Designing a nanobody against an anti-sigma factor antagonist

How can a binder cover exposed aromatic and aliphatic side chains while accommodating the acidic and basic groups beside them? That is the problem posed by this site on an anti-sigma factor antagonist, where helices and loops meet. All structures and outcomes here are computed, with no experiment to confirm them.

Target sequence: MCVHETNATSGQRQNHSTPEKLPAPCRQARSYLARGSTVVELHGTIDLSTIPEIQLHTDAATARPGVCVVVDLRPVDFFDCSTLGLLCRTRRRALERGGHLILVCAHPWHLRILQAAGVGTLFAPLATVEDALQNGH

Starting nanobody: EVQLVESGGGLVQPGRSLTLSCAASGFDFSSKVMGWYRQAPGKQRELVAAIYDDATNYADSVKGRFTISRDNAKNSIYLQMNSLRPEDTALYYCAAGSIFSLRNPDYWGQGTQVTVSS

Numbering runs sequentially along each chain and follows no antibody scheme. At the start, binder V33 in CDR1 and several CDR2 residues surround target W109, while binder D53 and D54 form salt bridges with target R112. The framework meets target D77 and F78, and CDR3 stretches from target D47 to the helical residues I113, A116 and A117. Each candidate is made from, and compared with, the template, meaning the best design so far.

Is there any binding penalty from T to A at position 56? None is predicted, and no bonus either. Both versions of this CDR2 residue only graze target H107 and W109, which suggests that the threonine hydroxyl contributes little. The template stays as it is.

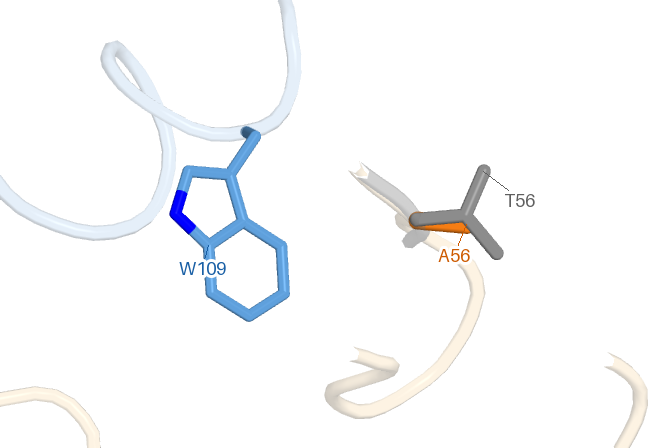
T to A at position 56 is shown near target W109, with the old side chain gray, the new one orange and the target's residues blue. Throughout, dashed lines are the polar contacts of just the one model drawn; the discussion ignores those that don't recur across predictions.

Would A to F at position 59 compromise the binder's hold? Probably not, as the predicted hold is about the same. In CDR2, alanine lies at the fringe of target D77 and F78, and phenylalanine merely brushes target T45 and F78. The ring apparently finds little to rest against, and alanine stays.

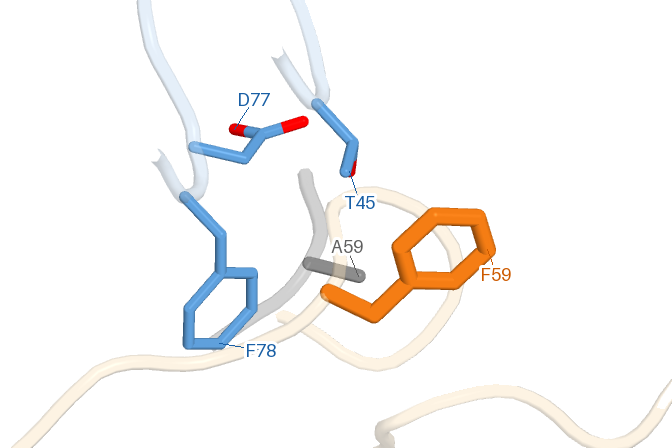
A to F at position 59 is shown with target T45, D77 and F78.

True or false: combining D to Y at position 53, F to M at position 100 and L to H at position 102 would favor binding? False; predicted binding is far weaker. In the template, D53 in CDR2 pairs with target R112. In CDR3, F100 lies against target A116 and A117 and shares a backbone hydrogen bond with target C81, while binder L102 touches target F78. The candidate cannot be placed reliably on the target and is dropped. Losing a charge pair and disturbing nonpolar packing could both hurt, but no single mutation can be blamed.

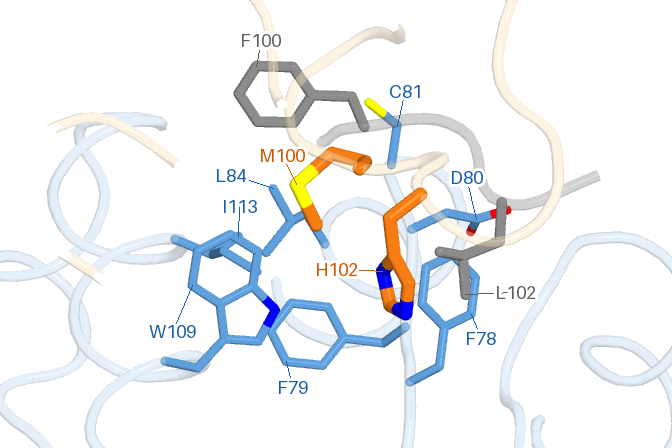
F to M at position 100 and L to H at position 102 are shown with target F78, C81, W109 and I113.

Say the binder receives A to Y at position 50: gain, loss or no real change? A large predicted loss. This CDR2 alanine sits against target W109, and with tyrosine no trustworthy bound arrangement emerges. A likely reason is that a space suited to a methyl group cannot hold a phenol ring. The template keeps alanine.

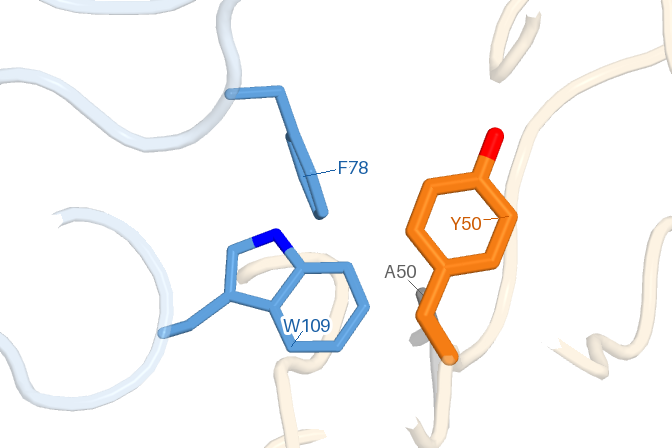
A to Y at position 50 is shown with target F78 and W109.

What is the binding consequence of R to L at position 103? Binding is predicted to improve. The CDR3 arginine forms a salt bridge with target D47, whereas leucine lies across target T45, D47, F79 and D80. Binder L102 also gains contact with target W109. Broader packing plausibly outweighs a charge pair that must compete with water. This candidate becomes the template.

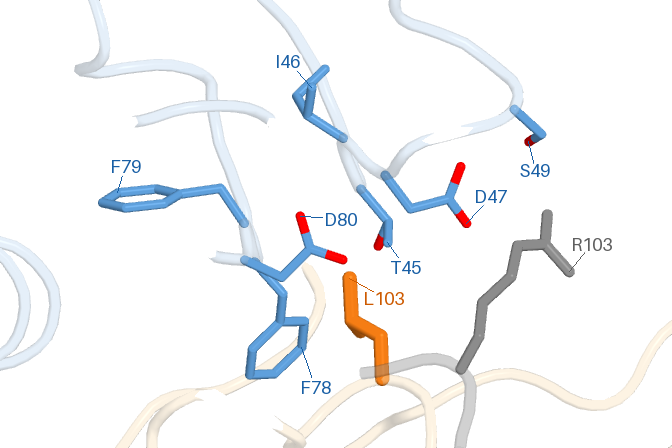
R to L at position 103 is shown with target T45, D47, F79 and D80.

Do D to E at position 54, N to H at position 57 and Y to W at position 58 together leave affinity intact? No, predicted affinity drops sharply. Among these CDR2 residues, position 54 loses its salt bridge to target R112, and position 58 loses its faint contact with target D77 and F78. Binder H57 keeps the hydrogen bond to the backbone of target D77 but lacks the one to target H107. Binder L103 also loses much of its packing. These effects cannot be separated, and none of the mutations is kept.

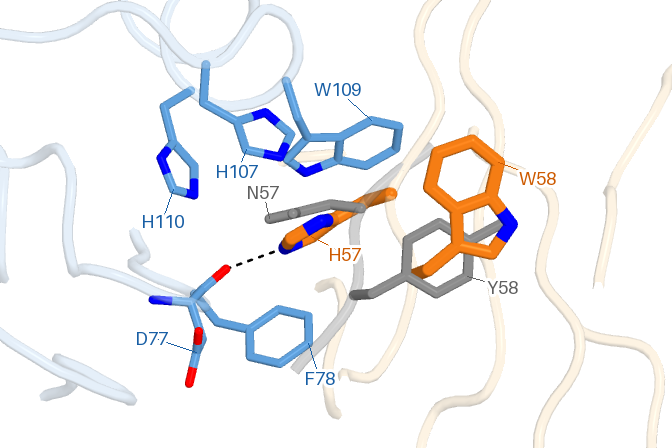
N to H at position 57 and Y to W at position 58 are shown with target D77, F78, H107 and W109.

Does L to Y at position 103 carry any binding penalty? The prediction shows neither penalty nor bonus. Tyrosine retains leucine's packing partners, adds target I46 and F78, and hydrogen bonds to the target backbone at I46, F78 and F79. The cost of stripping water from these polar groups may cancel the benefit. Leucine remains in the template.

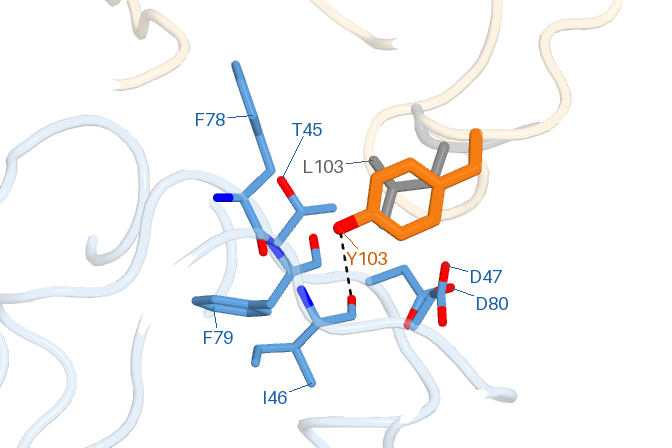
L to Y at position 103 is shown with target T45, I46, D47, F78, F79 and D80.

Is N to V at position 57 likely to loosen the binder's hold? Yes, the modelled hold weakens. Valine still rests against target F78, H107 and W109, but asparagine's hydrogen bonds to target H107 and the D77 backbone disappear. Packing alone seems unable to replace the amide, so asparagine stays.

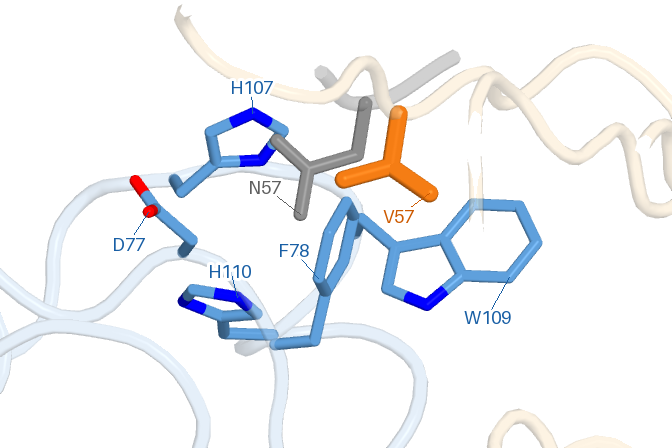
N to V at position 57 is shown with target D77, F78, H107 and W109.

True or false: relative to the template, I to D at position 99 would favor binding? True, according to the prediction. The CDR3 isoleucine touches target R112 and I113, yet aspartate has no lasting target partner. Nearby, binder S101 gains contact with target D80, binder L103 trades target D47 for F78, and binder L102 leaves target W109. The loop appears to rearrange, but the contacts do not clearly explain the gain. The mutation is carried forward.

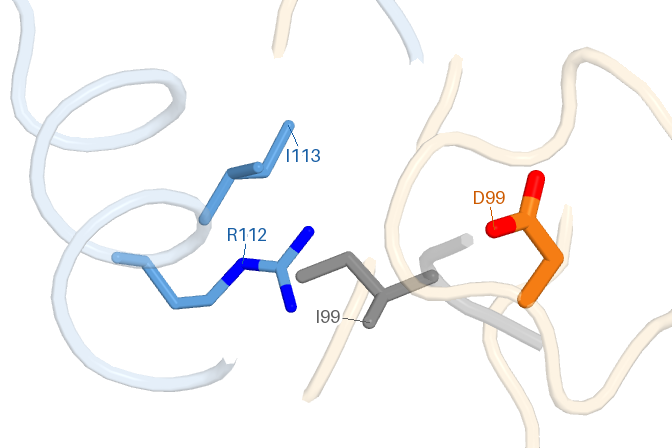
I to D at position 99 is shown with target R112 and I113.

Suppose the binder takes Y to E at position 52, D to I at position 99 and F to L at position 100: gain, loss or no real change? A predicted gain. Binder E52 preserves tyrosine's contact with target W109 and turns simple packing against target R112 into a salt bridge, which binder D53 also forms. The restored I99 meets target W109 and I113. In the template, F100 touches target I113 and makes a backbone hydrogen bond to target R112; leucine instead bonds backbone to backbone with target C81 and nestles against target C81, A116 and A117. Charge pairing and a reseated CDR3 may both help, and all three mutations enter the template together.

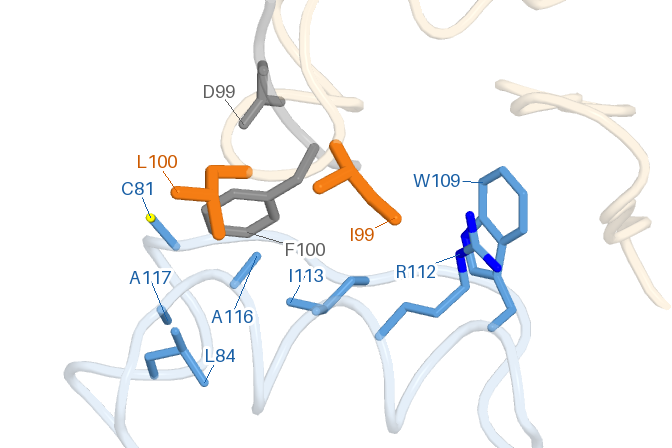
F to L at position 100 and D to I at position 99 are shown with target C81, W109, I113, A116 and A117.

How would you sum up the effect of E to D at position 52? Predicted binding is essentially unaltered. The shorter acid still touches target W109 and pairs with target R112, so either length seems to serve. Some CDR3 contacts lapse without evident cost. The template retains glutamate.

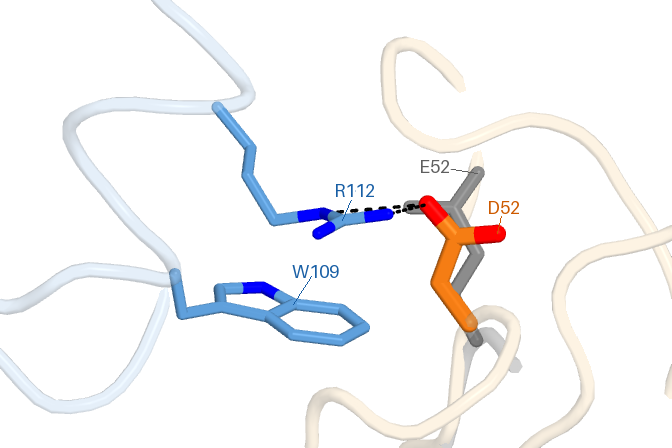
E to D at position 52 is shown with target W109 and R112.

Do V to M at position 33 and I to L at position 99 leave affinity unchanged? No, computed affinity increases. In CDR1, methionine meets target W109 just as valine does. In CDR3, leucine keeps target W109 and I113 and adds target R112. Replacing beta-branched side chains may allow a closer fit against this helix, though neither mutation is tested alone. Both are carried forward.

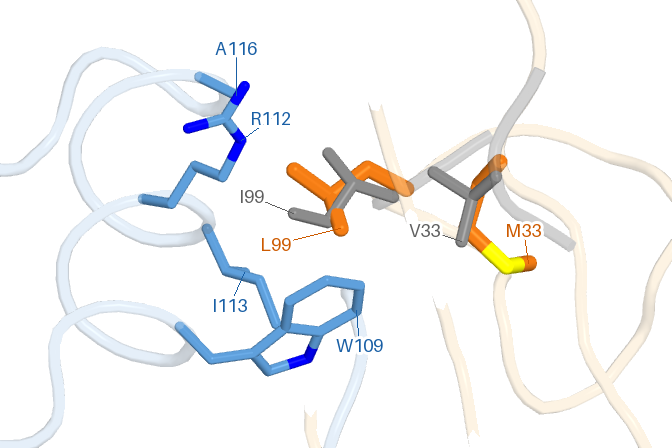
I to L at position 99 and V to M at position 33 are shown with target W109, R112 and I113.

Any binding penalty from A to S at position 55? None is expected, nor any benefit. Both CDR2 side chains lie against target W109 and R112, and serine adds a hydrogen bond to that arginine. The bond may simply replace one with water. Alanine is retained.

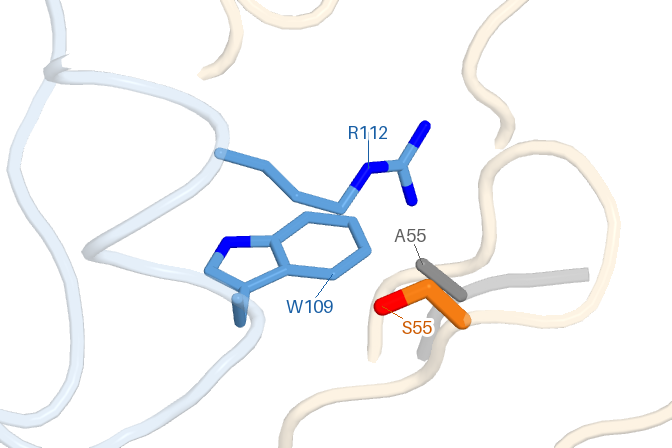
A to S at position 55 is shown with target W109 and R112.

Would N to I at position 57 with L to V at position 102 compromise the hold? Yes, it is predicted to weaken. Isoleucine keeps asparagine's packing and reaches target H110, but forfeits the hydrogen bonds to target D77 and H107. Binder L102 leans on target F78 and W109, whereas the shorter valine only skims target F79 and W109. The result echoes the earlier valine at position 57, although either mutation could contribute. The template is unchanged.

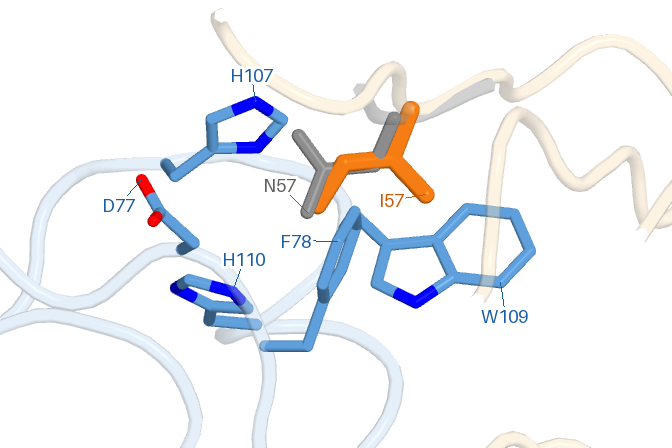
N to I at position 57 is shown with target D77, F78, H107, W109 and H110.

True or false: A to V at position 50, L to W at position 99 and L to K at position 103 would jointly favor binding? False; they are predicted to disfavor it. Binder V50 touches target F78 as well as W109. Binder W99 leaves target W109 and R112, keeps I113 and reaches target D80, C81, L84 and A117, while binder L100 loses target A116 and A117. Binder K103 gives up leucine's packing and its backbone hydrogen bond to target D80, and scarcely reaches the nearby acids. Crowding by tryptophan and lost packing at position 103 are both plausible causes. The candidate is set aside.

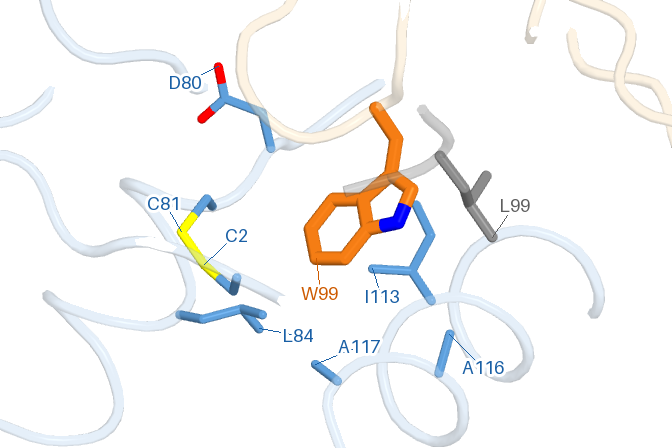
L to W at position 99 is shown with target D80, C81, L84, I113, A116 and A117.

The best design overall carries V to M at position 33, Y to E at position 52, I to L at position 99, F to L at position 100 and R to L at position 103. It is predicted to bind far better than the starting nanobody, with a confidently modelled interface.

Final sequence: EVQLVESGGGLVQPGRSLTLSCAASGFDFSSKMMGWYRQAPGKQRELVAAIEDDATNYADSVKGRFTISRDNAKNSIYLQMNSLRPEDTALYYCAAGSLLSLLNPDYWGQGTQVTVSS

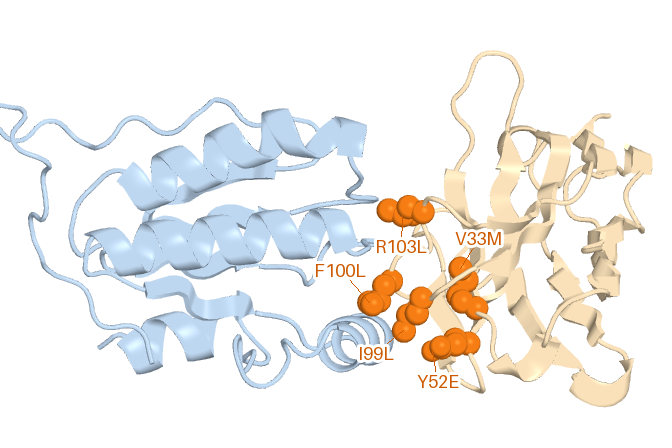
The whole final complex is shown with the target pale blue, the binder pale orange and the side chains that differ from the start as orange spheres.

The predictions favor a binder that surrounds target W109 with nonpolar packing, supplied here by M33, L99, L102 and a small alanine at position 50. They favor acids at binder positions 52 and 53 facing target R112, with glutamate or aspartate serving at 52, and asparagine at position 57 to hydrogen bond with target D77 and H107. In CDR3, leucine at 100 suits target C81, A116 and A117, and leucine or tyrosine at 103 covers the target loops around T45 and F79. The preferences at positions 33, 53, 100 and 102, and for an acid over tyrosine at 52, rest on combined mutations, and position 99 also accommodates aspartate in one setting.

The predictions disfavor a bulky ring at position 50 and nonpolar replacements at 57, and less certainly tryptophan at 99 or a positive charge at 103. Extra hydrogen bonds from positions 55 and 103 bring no computed gain, so added contacts alone are a poor guide to a better binder at this site.